# Nanobody variants against a DivIVA domain-containing protein from Nocardia cyriacigeorgica

Target sequence: MLAPADVHRMRFTPAPLEQRGYHVEEVDAFLDLVAATLAHDGPGSLTVDDVRAVRFTVARLGVRGYQRDEVDAFLDLVVTALQQPVGLR

Starting nanobody, numbered sequentially along the chain: QVQLQESGGGLVQAGGSLKLSCTASGLTSKIRQMGWFRQIARKKREFVASIITSDGSTNYLDSVKGRFIISRDDAKNTLYLQMNSLKPEDTAVYYCAAALFTTSSFREVLFAYWGQGTQVTVSS

All structures and binding outcomes here are computed predictions, with no laboratory measurement behind them.

## The binder's CDR1 and CDR3 loops

Arg32Leu, in the binder's CDR1, ranks worse than the starting sequence. Neither sequence settles into a reliable pose on the target, so contacts cannot explain the cost of trading this positive charge for a hydrophobic side chain. Arg32 stays.

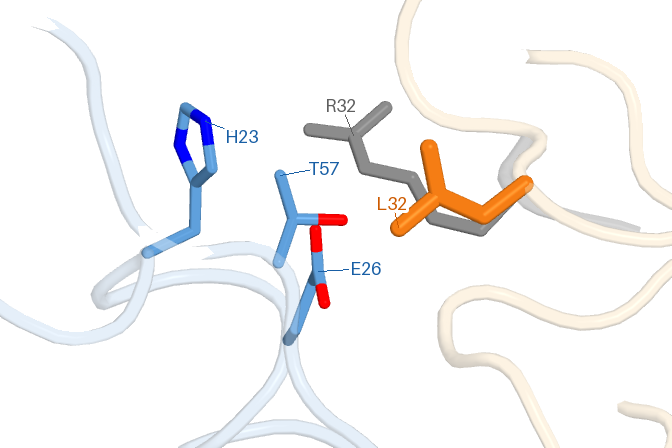
Arg32Leu near target His23, Glu26 and Thr57, with the old side chain in gray, the new one in orange and target residues in blue. Only one of the repeated predictions is pictured each time, with dashes for its possible hydrogen bonds; the text follows the consensus of the predictions, so the two can differ.

Glu108Pro, in CDR3, improves predicted binding and becomes the parent sequence, the best design so far and the base for further edits. The nanobody now has a defined pose, although Pro108 makes no consistent contact with the target. The benefit may be indirect: proline restricts the loop's backbone, and the edit removes a negative charge from a loop that meets acidic target residues.

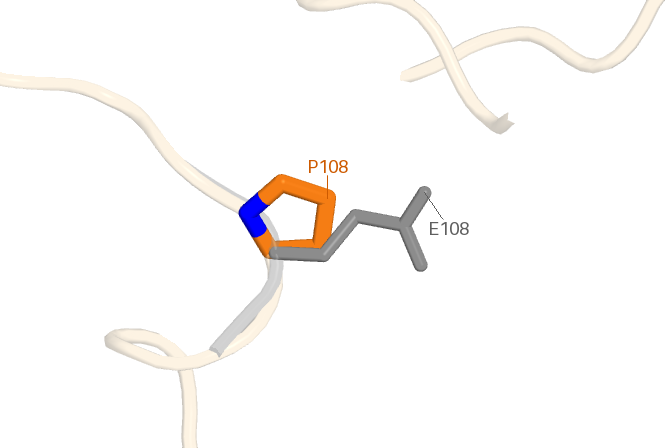
Pro108 replacing Glu108, with no target residue close enough to be drawn.

Phe101Glu ranks far worse. In the parent sequence, this CDR3 phenylalanine rests against a hydrophobic patch formed by target Ala29, Phe30, Leu33, Val54 and Phe56. With glutamate, the pose becomes uncertain. A carboxylate is costly to take out of water and probably cannot replace a broad ring on this surface.

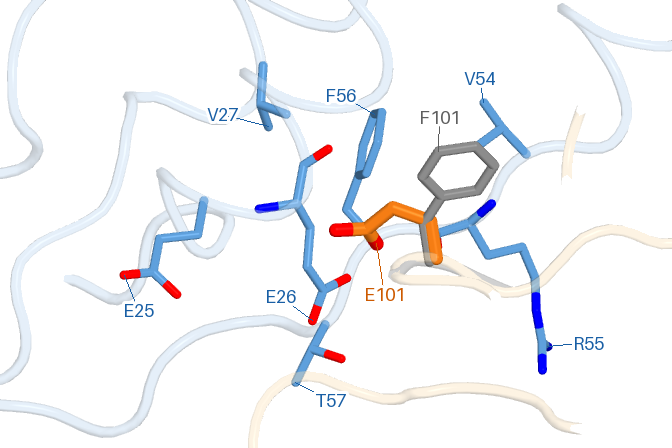
Phe101Glu laid onto the parent's pose, with target residues Glu25 to Val27 and Val54 to Thr57.

## CDR3 between the target's Asp50 region and hydrophobic patch

Predicted binding is reduced by Arg107Glu. The binder's Arg107 lies against target Asp50, forms a salt bridge with it and hydrogen-bonds to the backbone of Ser45. The variant has no dependable pose, plausibly because glutamate cannot donate those hydrogen bonds and brings a like charge toward Asp50.

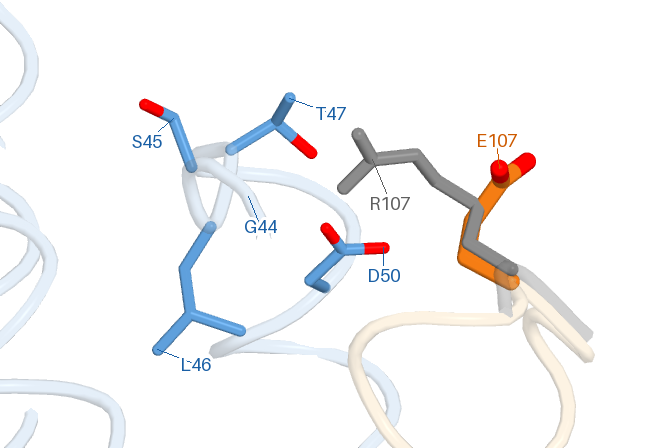
Arg107Glu beside target Gly44, Ser45, Leu46, Thr47 and Asp50.

Arg107His ranks about level with the parent sequence. Histidine gives up the salt bridge and the bond to target Ser45, but it still touches Asp50 and hydrogen-bonds to it. A full positive charge therefore seems dispensable if the side chain can engage Asp50 another way. With no gain, Arg107 is kept.

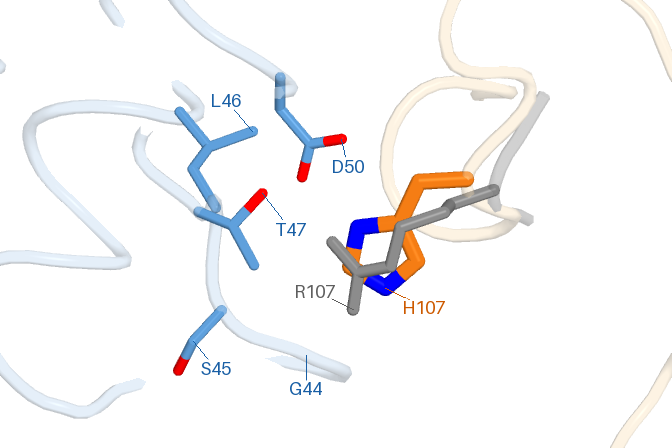
Arg107His with target Asp50 and the stretch from Gly44 to Thr47.

Ser105Asn ranks better and is carried forward. The binder's Ser105 touches target Asp50 and hydrogen-bonds to it. Asparagine preserves a hydrogen bond to Asp50 while its packing shifts to Asp49. The slightly longer amide may fit this pair of acidic residues better than a short hydroxyl does.

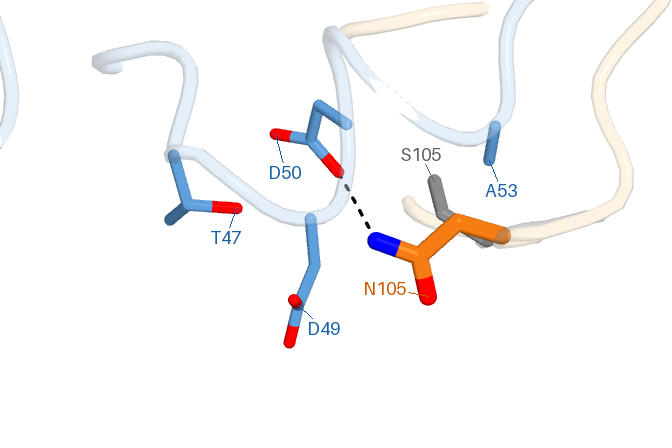
Ser105Asn near target Thr47, Asp49, Asp50 and Ala53.

With Ser104Thr, predicted binding is essentially unchanged. Both residues hydrogen-bond to target Ala53 from backbone to backbone, an interaction that needs no particular side chain. The added methyl group brings no new contact, and the parent sequence keeps Ser104.

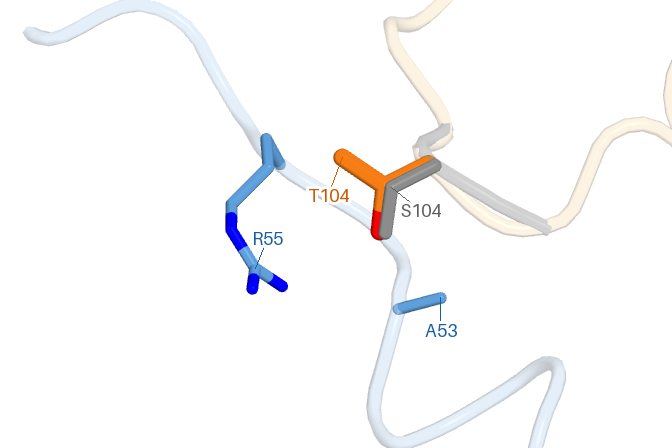
Ser104Thr next to target Ala53 and Arg55.

Arg107Lys sharply reduces predicted binding. Lysine keeps the positive charge, yet the model can no longer place the binder reliably, so arginine's links to target Asp50 and Ser45 have no clear replacement. Since histidine is tolerated, the position may prefer a flat, nitrogen-bearing hydrogen-bond donor to a flexible chain tipped with an amine. Charge alone is not enough.

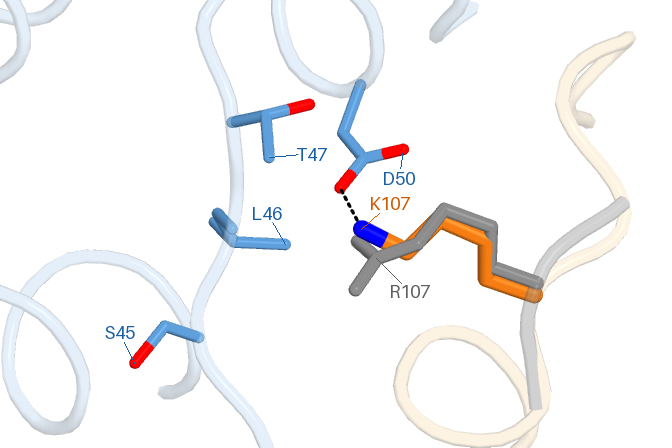
Arg107Lys beside target Ser45, Leu46, Thr47 and Asp50.

Phe101Leu ranks far below the parent sequence. Leucine is hydrophobic too, but no well-defined pose remains once it replaces the ring that spans target Ala29, Phe30, Leu33, Val54 and Phe56. The patch appears to need the size and flat shape of phenylalanine as well as its nonpolar character.

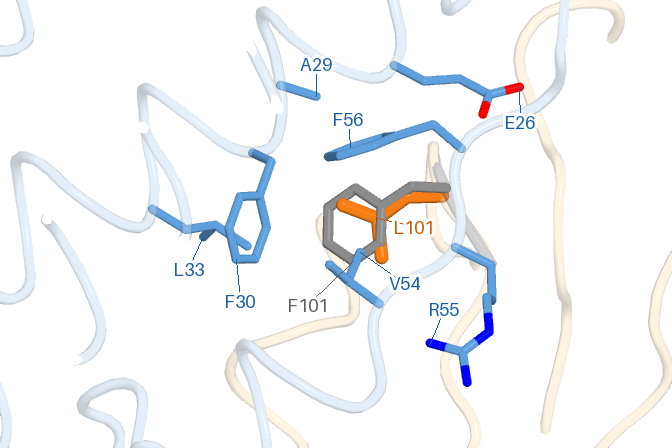
Phe101Leu among target Glu26, Ala29, Phe30, Leu33, Val54, Arg55 and Phe56.

Phe101Arg also brings a large drop in predicted binding. Arginine is long and has a flat end group, but that group is charged and probably ill suited to the nonpolar surface that Phe101 covers. The pose is again uncertain. Acidic, aliphatic and basic replacements all fall well short, so Phe101 stays.

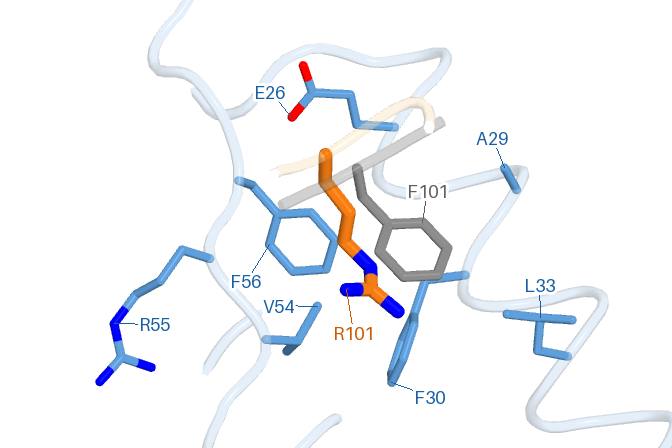
Arg101 replacing Phe101, with target Glu26, Ala29, Phe30, Leu33 and Val54 to Phe56.

Asn105Tyr ranks much worse. Asparagine sits against target Asp49 and hydrogen-bonds to Asp50, whereas the tyrosine variant cannot be positioned with confidence. Tyrosine can donate a hydrogen bond, but its hydroxyl lies at the far end of a bulky ring, likely too far out for a site that accommodates serine and asparagine.

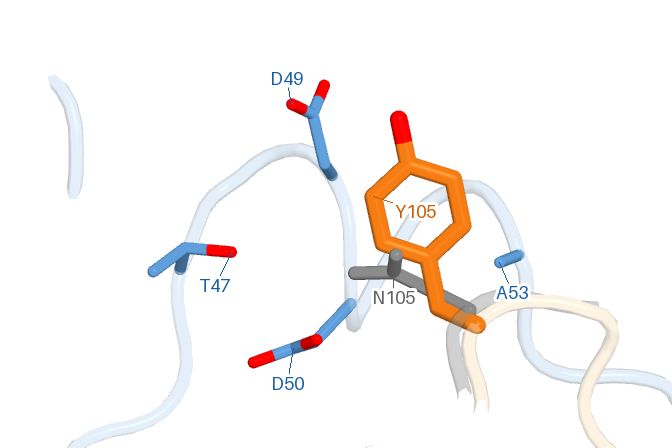
Asn105Tyr near target Thr47, Asp49, Asp50 and Ala53.

## Positions facing target Glu25, Gly44 and Ala29

Lys30His, in the binder's CDR1, makes no appreciable difference to predicted binding. Lysine and histidine each only graze target Glu25, so the position seems to contribute little despite the nearby negative charge. The edit is not adopted.

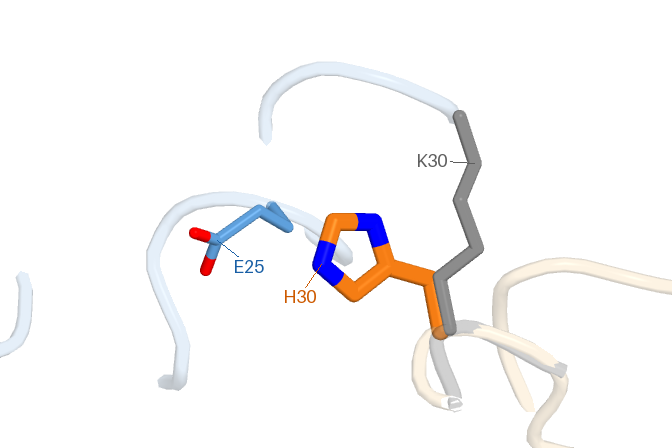
The binder's Lys30His edit beside target Glu25.

Val109Gly ranks worse. The binder's Val109 rests on target Gly44; glycine loses that contact and merely brushes Leu33. Removing the side chain takes away packing surface and may also loosen CDR3, and either effect could explain the decline.

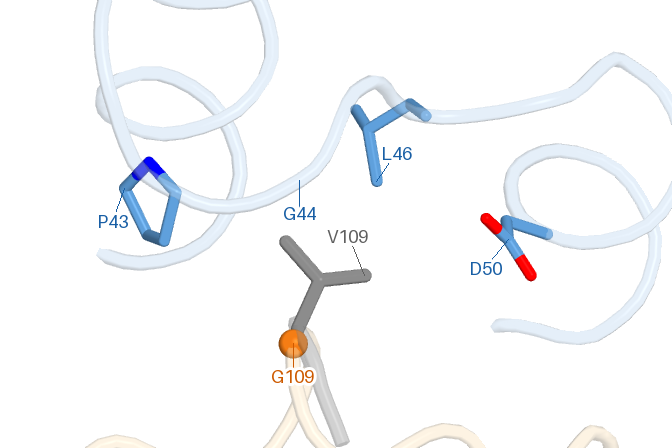
Val109Gly near target Pro43, Gly44, Leu46 and Asp50.

Ser104Thr + Val109Pro leaves predicted binding about where it is. Thr104 keeps the backbone hydrogen bond to target Ala53, and Pro109 takes over valine's contact with Gly44. Proline thus appears to supply the compact nonpolar surface that glycine lacks. The parent sequence does not change.

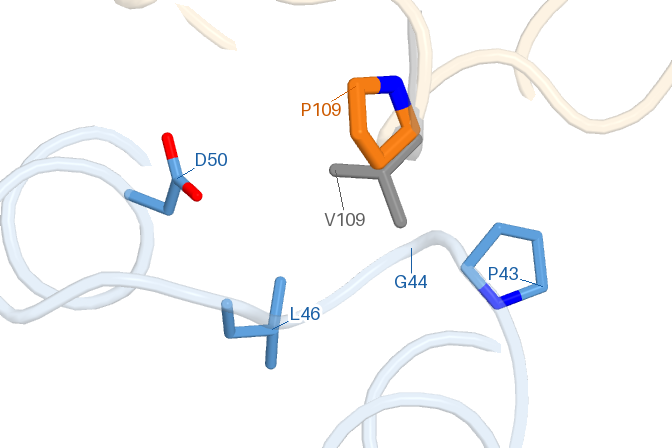
The Val109Pro edit of this pair, with target Pro43, Gly44, Leu46 and Asp50.

Leu100Asn + Phe101Leu ranks far worse. In the parent sequence, Leu100 touches target Ala29 and Phe101 covers the adjoining hydrophobic patch; the variant has no trustworthy pose. Phe101Leu causes a large loss by itself, so this result says little about asparagine at position 100.

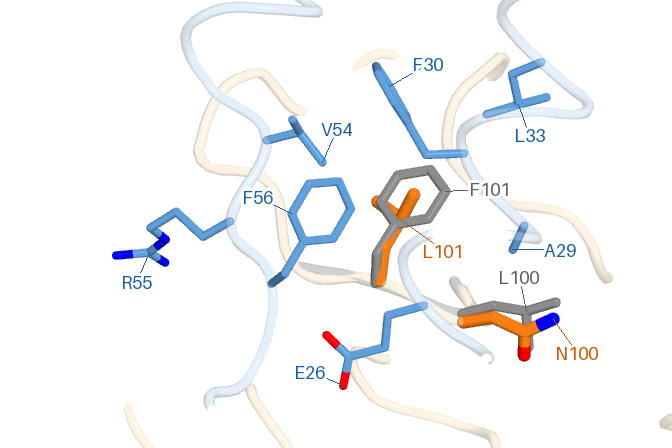
Leu100Asn + Phe101Leu with target Glu26, Ala29, Phe30, Leu33 and Val54 to Phe56.

Leu100Phe reduces predicted binding. Phenylalanine touches target Ala29 just as leucine does and finds no further partner. The contacts do not explain the drop, though the result suggests that extra hydrophobic bulk is not useful here. The edit is dropped.

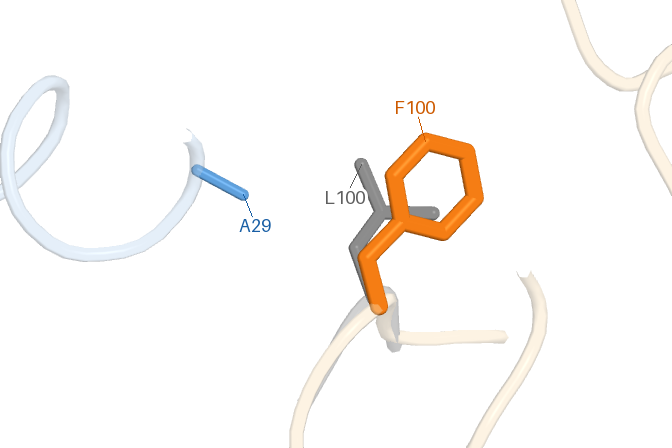
Leu100Phe beside target Ala29.

Leu100Glu + Val109Pro ranks better, and both edits enter the parent sequence. Glu100 still lies against target Ala29 and Pro109 against Gly44, so no new contact accounts for the gain. Val109Pro is neutral when paired with Ser104Thr, which hints at a role for Glu100, but neither edit is tested alone and the credit belongs to the pair.

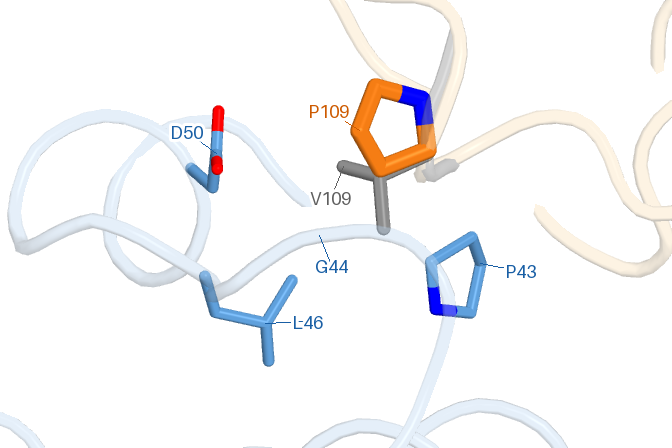
The Val109Pro edit of this variant, near target Pro43, Gly44, Leu46 and Asp50.

## CDR3 beside target Glu26 and Arg55

Thr102Pro greatly improves predicted binding and is carried forward. The binder's Thr102 lies against target Arg55 and shares a backbone-to-backbone hydrogen bond with it. Proline keeps both interactions and also packs against Glu26. Because proline has no backbone NH, it must take part in that bond through its carbonyl.

Contacts also appear elsewhere: the binder's Arg32 reaches target His23, Phe101 reaches Glu26, and Ser104 gains a hydrogen bond to the backbone of Ala53. This spread suggests that the proline ring holds CDR3 in a shape that seats the nanobody more closely.

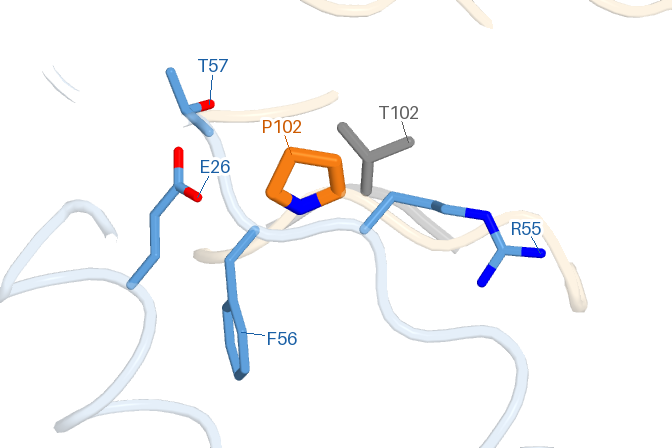
Thr102Pro with target Glu26, Arg55, Phe56 and Thr57.

Pro102Ile ranks worse. Isoleucine retains the packing and backbone bond with target Arg55 but loses Glu26, and the contacts just gained by the binder's Arg32, Phe101 and Ser104 disappear too. It behaves much like threonine, which supports the idea that proline's ring and backbone constraint matter more than hydrophobicity. Pro102 stays.

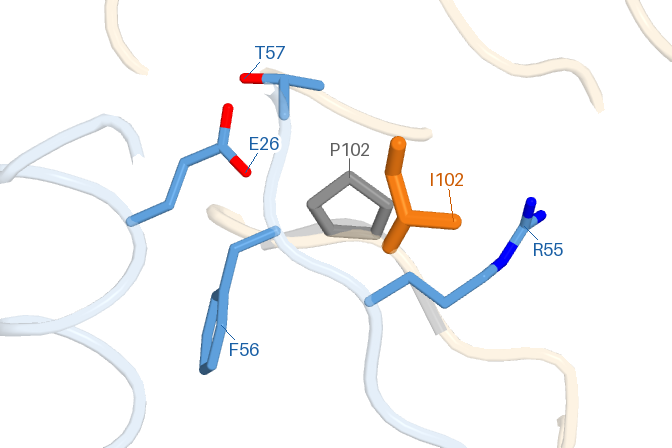
Pro102Ile with target Glu26, Arg55, Phe56 and Thr57.

## The complete interface

The best design overall carries Leu100Glu + Thr102Pro + Ser105Asn + Glu108Pro + Val109Pro, all in CDR3. It ranks far better than the starting nanobody and has a confidently predicted interface.

Final sequence: QVQLQESGGGLVQAGGSLKLSCTASGLTSKIRQMGWFRQIARKKREFVASIITSDGSTNYLDSVKGRFIISRDDAKNTLYLQMNSLKPEDTAVYYCAAAEFPTSNFRPPLFAYWGQGTQVTVSS

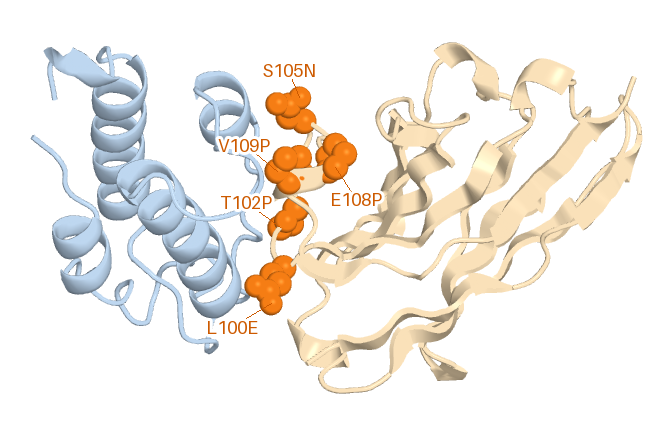
The final complex, with the target in pale blue, the binder in pale orange and the side chains that differ from the start as orange spheres.

The predictions favor an interface carried mainly by CDR3, with phenylalanine at binder position 101. In the final model, its ring contacts target Glu26, Ala29, Phe30, Leu33 and Val54. Next to it, Pro102 and Ser104 make backbone hydrogen bonds with target Arg55 and Ala53, respectively, and Ser104 also hydrogen-bonds to Arg55. Position 102 does best with proline, while 104 accepts serine or threonine.

Around target Asp50, the predictions favor hydrogen-bond donors of the right shape: a small polar residue at binder position 105, preferably asparagine, and arginine at 107, with histidine a tolerated alternative. The binder's Leu110 also packs against Asp50. Position 109 suits valine or proline against target Gly44, and proline at 108 probably helps indirectly. Glutamate at 100 is favored in combination with Pro109. In CDR1, Arg32 is worth keeping, since it touches target His23 and forms a salt bridge with Glu26 in the final model, whereas position 30 appears to matter little.

The predictions argue against charged or smaller replacements for the binder's Phe101, aromatic bulk at 100 or 105, glutamate or lysine at 107, glycine at 109, leucine at 32, and exchanging Pro102 for a branched side chain.